A glutamate on a helix stands out in this site on a bacterial TNT domain-containing protein: three consecutive residues of the starting nanobody touch it. The rest of the site mixes other glutamates with hydrophobic side chains and a proline-bearing loop.

Target: MGAQDVPKIHDPSFRGDMIIRFLPDSDQVLARMDRSTVQVFTNLADYLQLYGPYVDRVGYPDGKYLWHRPVGERPTYFEYRSLDIFALNDPYYSYEIKQLPQGCSIRTGINVPYFDLPGGARQVQFLAEDIVLTAIECLELGILTGRSE

Starting nanobody: EVQLVESGGGVVQPGGSLRLSCAASGFAVEDYLLYWYRQAAGIERELIASILRSGIKSYVDSVKGRFTISRDNSENTMYLQMNSLRAEDTGLYYCAALGSILRGGTPRISLYWGQGTLVTVSS

A model of the two together, with the target as the first chain:
Amino acid sequence: MGAQDVPKIHDPSFRGDMIIRFLPDSDQVLARMDRSTVQVFTNLADYLQLYGPYVDRVGYPDGKYLWHRPVGERPTYFEYRSLDIFALNDPYYSYEIKQLPQGCSIRTGINVPYFDLPGGARQVQFLAEDIVLTAIECLELGILTGRSE
Amino acid sequence: EVQLVESGGGVVQPGGSLRLSCAASGFAVEDYLLYWYRQAAGIERELIASILRSGIKSYVDSVKGRFTISRDNSENTMYLQMNSLRAEDTGLYYCAALGSILRGGTPRISLYWGQGTLVTVSS
Repeated sequence: MGAQDVPKIHDPSFRGDMIIRFLPDSDQVLARMDRSTVQVFTNLADYLQLYGPYVDRVGYPDGKYLWHRPVGERPTYFEYRSLDIFALNDPYYSYEIKQLPQGCSIRTGINVPYFDLPGGARQVQFLAEDIVLTAIECLELGILTGRSE
Repeated sequence: EVQLVESGGGVVQPGGSLRLSCAASGFAVEDYLLYWYRQAAGIERELIASILRSGIKSYVDSVKGRFTISRDNSENTMYLQMNSLRAEDTGLYYCAALGSILRGGTPRISLYWGQGTLVTVSS
């Protein structure tokens, strides 16, 4: 399953004149998320109560950005994920959160507008202390497991 | 007690080579995720290479093809072979290890750092 199988917005208001270039970390932006929406969880049960166990990714497993996958719903729209259009050439993966060991945390928030697209997806990252983990590191540490739908 | 000690830094001319070592004690290197970071003056610490427990290696684009991470389980040591060195490679190089330890009988994922070894690339 590739990124091109992820839902896309059919919205005539999307135009090439909507330009959001590089948006570095700042007082308002963290890792392409709106800082005012950022939550950090060290207790997995608290996270699961709000969001459930599923996350997904457009991109290879060596990347650090994942997205909330609502239970019983299709993946969120590609255009909400703050990804460059070239990411449509990337694979798509779905994961389940199996554990959150002591020393690890989940950081989540809402993607900002980026690459001429609206943002609005819920991004999910996993950290060990202060290091943001890649998906494959999460697999190696038993935080995530691969998922078929 | 977990310790990481880097060595092998020094002064080298552009185009030269260095091999950094990271000697580990208190854990077995094959059980941990292992990293090399570097820090140039005025810049945040940058991850440059990793080797997973499975042996999968990853590199930042600026060092791909020039640097090689490896580990030697019998010596309990991680290495960074740095070839074709450039002035922008100058900085303090740290090794790091991430993995599970017991803390009062409870497993915890912890990150350990070395003290760093200085690499200077200058003509």

Every structure and outcome here is computed, not measured. Numbering runs sequentially along each chain rather than by an antibody scheme, and each edit is made to the nanobody in the best design so far.

## Design 1: L98F

Is L98F affinity-enhancing, affinity-reducing or neutral?

Result: Strongly affinity-reducing, as modelled. In CDR3, L98 rests against target A128, on a strand. Phenylalanine leaves no reliable binding pose, perhaps because its rigid ring needs more room.

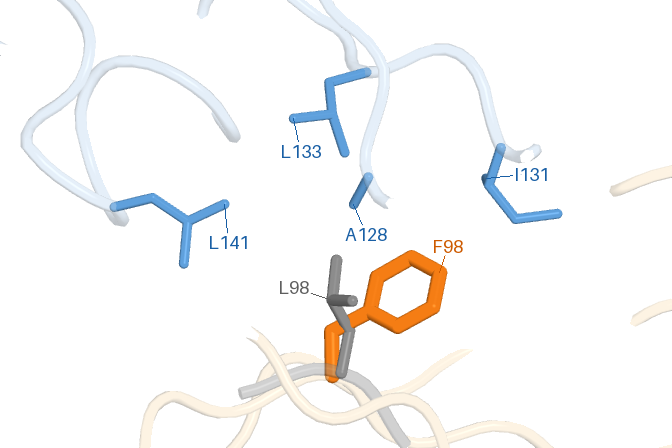
L98F beside target A128, I131, L133 and L141, with the old side chain gray, the new one orange and the target's residues blue. Dashes in these pictures mark polar contacts in a single prediction; the description keeps to bonds found in a majority of the models.

## Design 2: S110A

Does S110A affect binding?

Result: It seems to: predicted binding weakens sharply. S110 in CDR3 only grazes target E129. Alanine makes no lasting contact, and the nanobody docks differently. So faint a contact doesn't explain the loss.

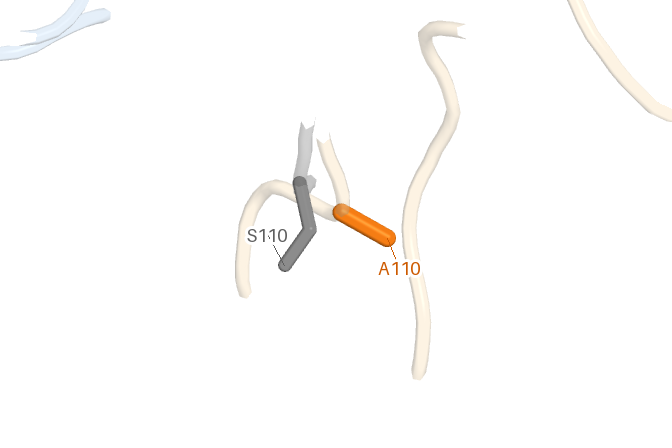
S110A, with the old binder overlaid on the new pose and no target residue close enough to draw.

## Design 3: L52W

Does L52W leave binding unchanged?

Result: No, predicted binding goes far down. L52 in CDR2 lies against helix residues I136 and E140 of the target. With tryptophan the pose becomes uncertain, suggesting that the indole is too bulky here.

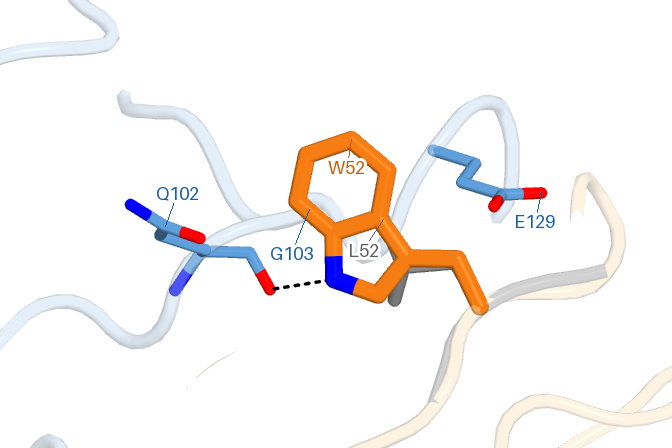
L52W near target Q102, G103 and E129, with the old binder overlaid on the new pose.

## Design 4: I109Y

Does I109Y enhance affinity, reduce it or neither?

Result: It greatly reduces predicted affinity. I109 in CDR3 touches target P101 and C104, and its backbone hydrogen-bonds to that of target Q102. Tyrosine gives no dependable pose; its ring may crowd this close pairing.

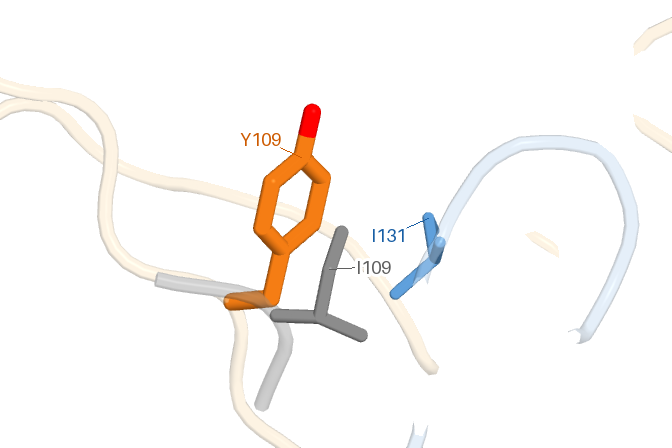
I109Y near target I131, with the old binder overlaid on the new pose.

## Design 5: Y35F

Does Y35F change how well the nanobody binds?

Result: Apparently: modelled binding is much weaker. Y35 in CDR1 leans on target E137 and hydrogen-bonds to it. Phenylalanine lacks only the hydroxyl, yet no convincing pose remains, which suggests that the bond matters.

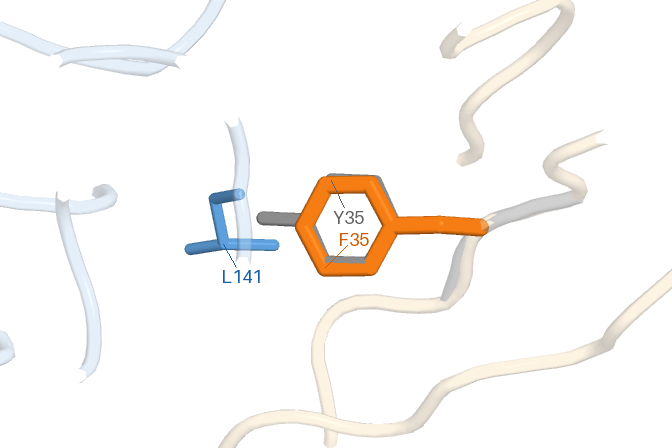
Y35F near target L141, with the old binder overlaid on the new pose.

## Design 6: S54R

Is binding the same after S54R?

Result: No, predicted binding drops steeply. S54 in CDR2 hydrogen-bonds to target E140 through both backbone and side chain. Arginine offers a complementary charge but leaves the pose unresolved, possibly because it is too long for that close arrangement.

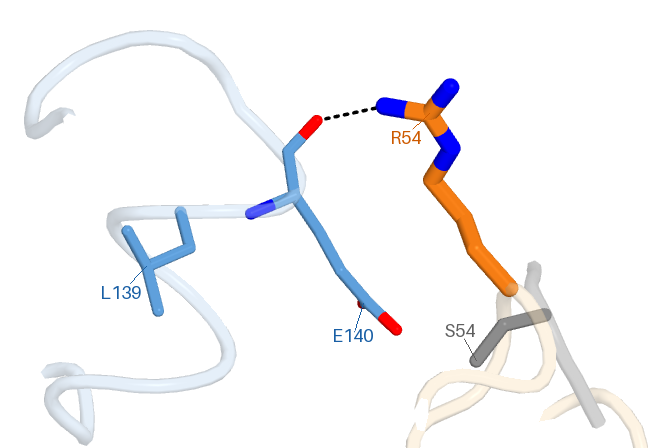
S54R beside target L139 and E140.

## Design 7: R108E

Is R108E favorable, unfavorable or neutral for affinity?

Result: Highly unfavorable, in the prediction. R108 in CDR3 lies along target Q102 and G103. With glutamate, the nanobody cannot be placed reliably. An acidic site may repel the new charge, although R108 had no salt bridge to lose.

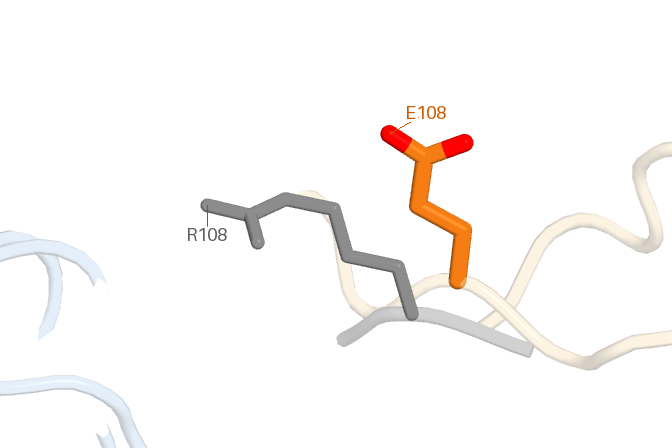
R108E, with the old binder overlaid on the new pose and no target residue near enough to show.

## Design 8: I109W

Does I109W have an effect on binding?

Result: It seems to: computed binding weakens greatly. Isoleucine's contacts with target P101, Q102 and C104 give way to an uncertain pose. As with tyrosine, a large aromatic probably fits poorly.

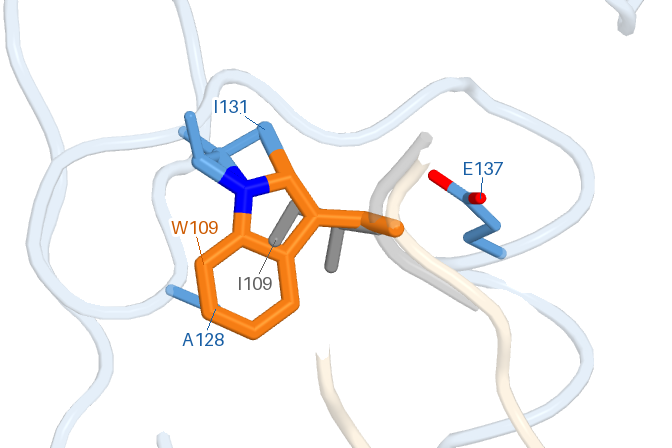
I109W near target A128, I131 and E137, with the old binder overlaid on the new pose.

## Design 9: L52R

Does L52R leave binding as it is?

Result: No, predicted binding falls sharply. Leucine's fit against target I136 and E140 is replaced by no trustworthy pose, despite the acidic partners nearby. Together with L52W, this points to a preference for a medium-sized hydrophobic residue.

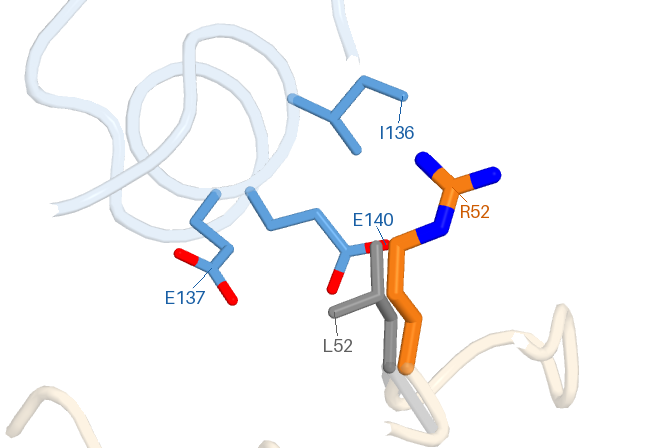
L52R beside target I136, E137 and E140.

## Design 10: Y35Q

Does Y35Q raise affinity, lower it or neither?

Result: It lowers predicted affinity by a lot. Glutamine still hydrogen-bonds to target E137 but loses tyrosine's packing. The pose shifts, and target E140 loses its hydrogen bonds to binder S54 and the backbone of binder R53. Read with Y35F, this suggests that both ring and hydroxyl are needed.

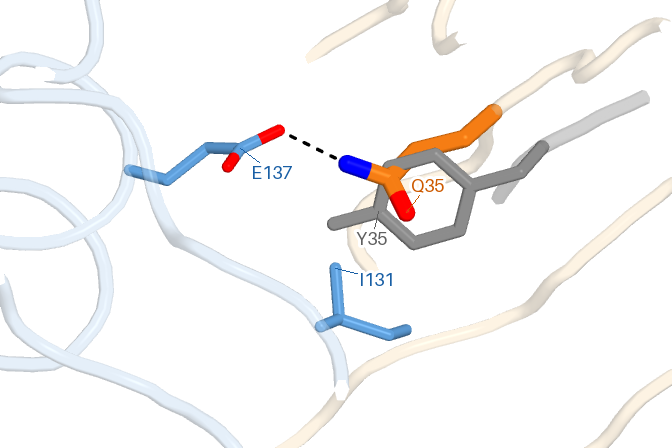
Y35Q beside target I131 and E137.

## Design 11: I109T

Does I109T influence binding?

Result: It appears to: modelled binding is far weaker. Where isoleucine meets target P101, Q102 and C104, threonine yields no well-defined pose. It is similarly branched but smaller and more polar, so hydrophobic surface probably counts alongside shape.

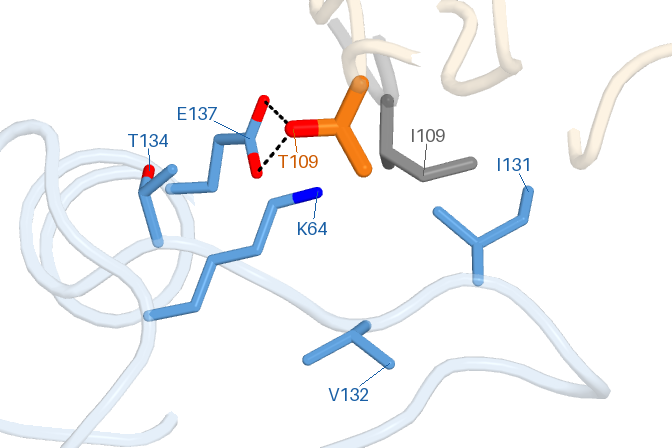
I109T near target K64, I131, V132, T134 and E137, with the old binder overlaid on the new pose.

## Design 12: R53M

Does R53M leave binding unchanged?

Result: No, predicted binding goes up, and the edit is carried forward. R53 in CDR2 forms a salt bridge with target E140 and a hydrogen bond to that residue's backbone. Methionine gives up both, while keeping the packing and the bond from its own backbone to E140. Those losses don't explain a gain, though a neutral chain may cost less to remove from water.

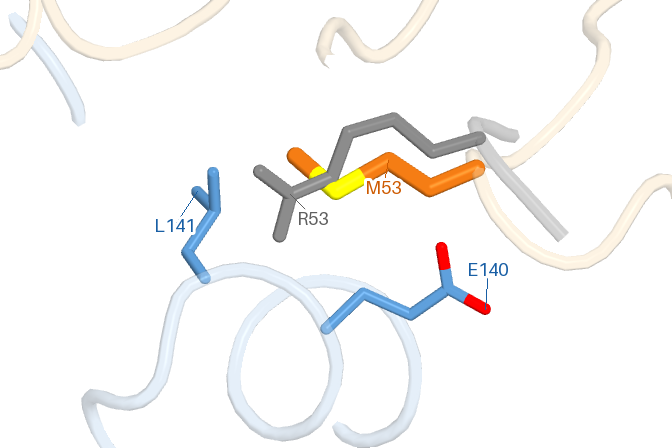
R53M beside target E140 and L141.

## Design 13: L98F

With M53 in place, is L98F affinity-enhancing, affinity-reducing or neutral?

Result: Again predicted to be strongly affinity-reducing. Leucine touches target A128, whereas phenylalanine leaves the docking in doubt. The ring seems to fit no better in this background.

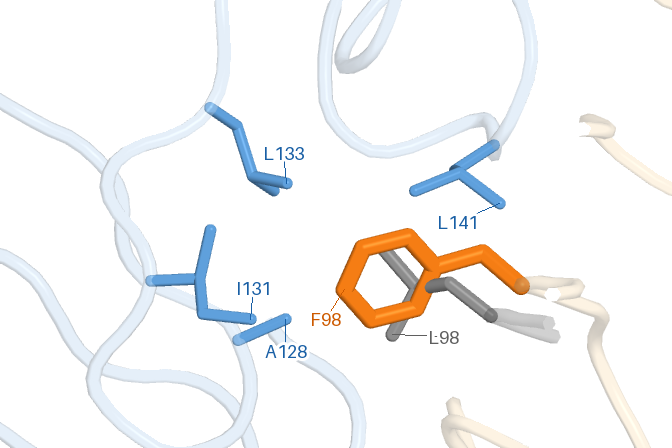
L98F beside target A128, I131, L133 and L141.

## Design 14: I109T

Does I109T affect binding in the M53 design?

Result: It seems to: predicted binding weakens, though less drastically than before. Threonine keeps the contacts with target P101 and C104 and the backbone pairing with target Q102, and adds a side-chain hydrogen bond to that backbone. The extra bond apparently cannot replace isoleucine's hydrophobic surface.

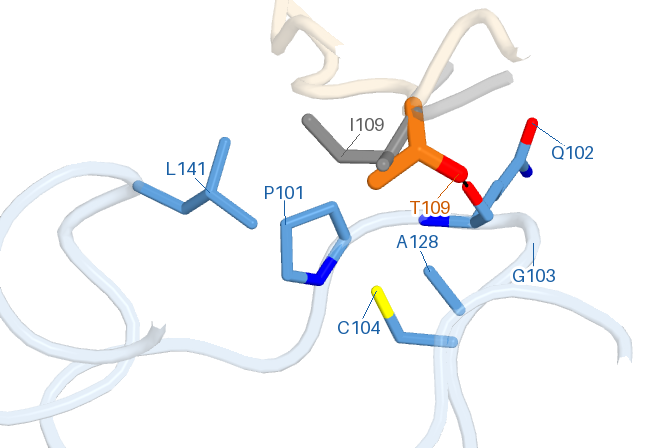
I109T beside target P101, Q102, G103, C104, A128 and L141.

## Design 15: S100V

Does binding stay the same with S100V?

Result: No, predicted binding rises, and the edit is kept. Binder S100, in CDR3, has no consistent contact, whereas valine nestles against target P101 and L141. Its methyl groups likely help by covering nonpolar surface on both loop and helix.

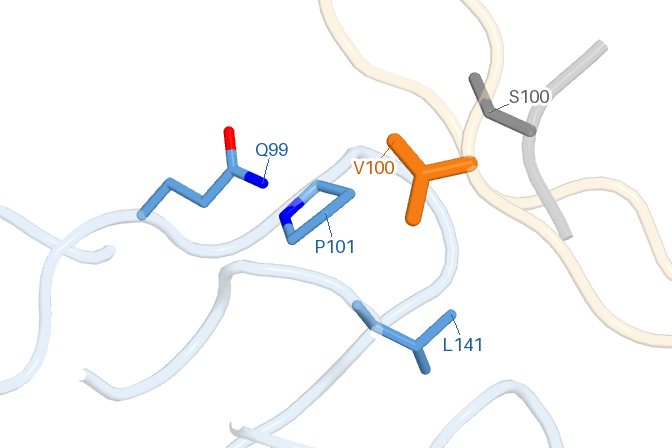
S100V beside target Q99, P101 and L141.

## What this target wants

The best design overall combines R53M and S100V. It ranks far above the start, with a confidently predicted interface.

Final nanobody: EVQLVESGGGVVQPGGSLRLSCAASGFAVEDYLLYWYRQAAGIERELIASILMSGIKSYVDSVKGRFTISRDNSENTMYLQMNSLRAEDTGLYYCAALGVILRGGTPRISLYWGQGTLVTVSS

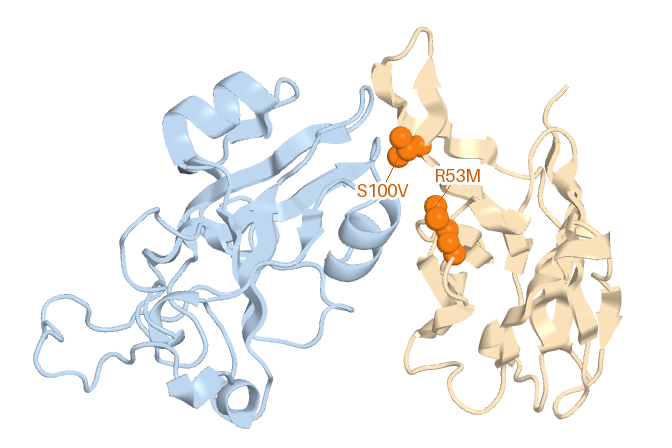
The final complex, with the target pale blue, the binder pale orange and the side chains changed by R53M and S100V as orange spheres.

At the target's helix, the predictions favor neutral partners for the glutamates. Binder Y35 offers a ring and a hydroxyl to target E137, while binder M53 and the small, polar S54 hold target E140, partly through their backbones.

Around them, the predictions favor medium-sized aliphatic side chains: binder L52 on target I136, L98 on target A128 and L141, and V100 on target P101 and L141. Binder I109 pairs its backbone with target Q102 and now contacts target G103, C104, A128 and E129. Next to it, binder R108 hydrogen-bonds to target Q102. Binder L33 and L111 add packing but are untested.

On the binder, the predictions argue against aromatics at 52, 98 and 109, arginine at 52 or 54, glutamate at 108, threonine at 109, alanine at 110, and losing either the ring or the hydroxyl of Y35. Acidic as this site is, they favor close fit over added positive charge.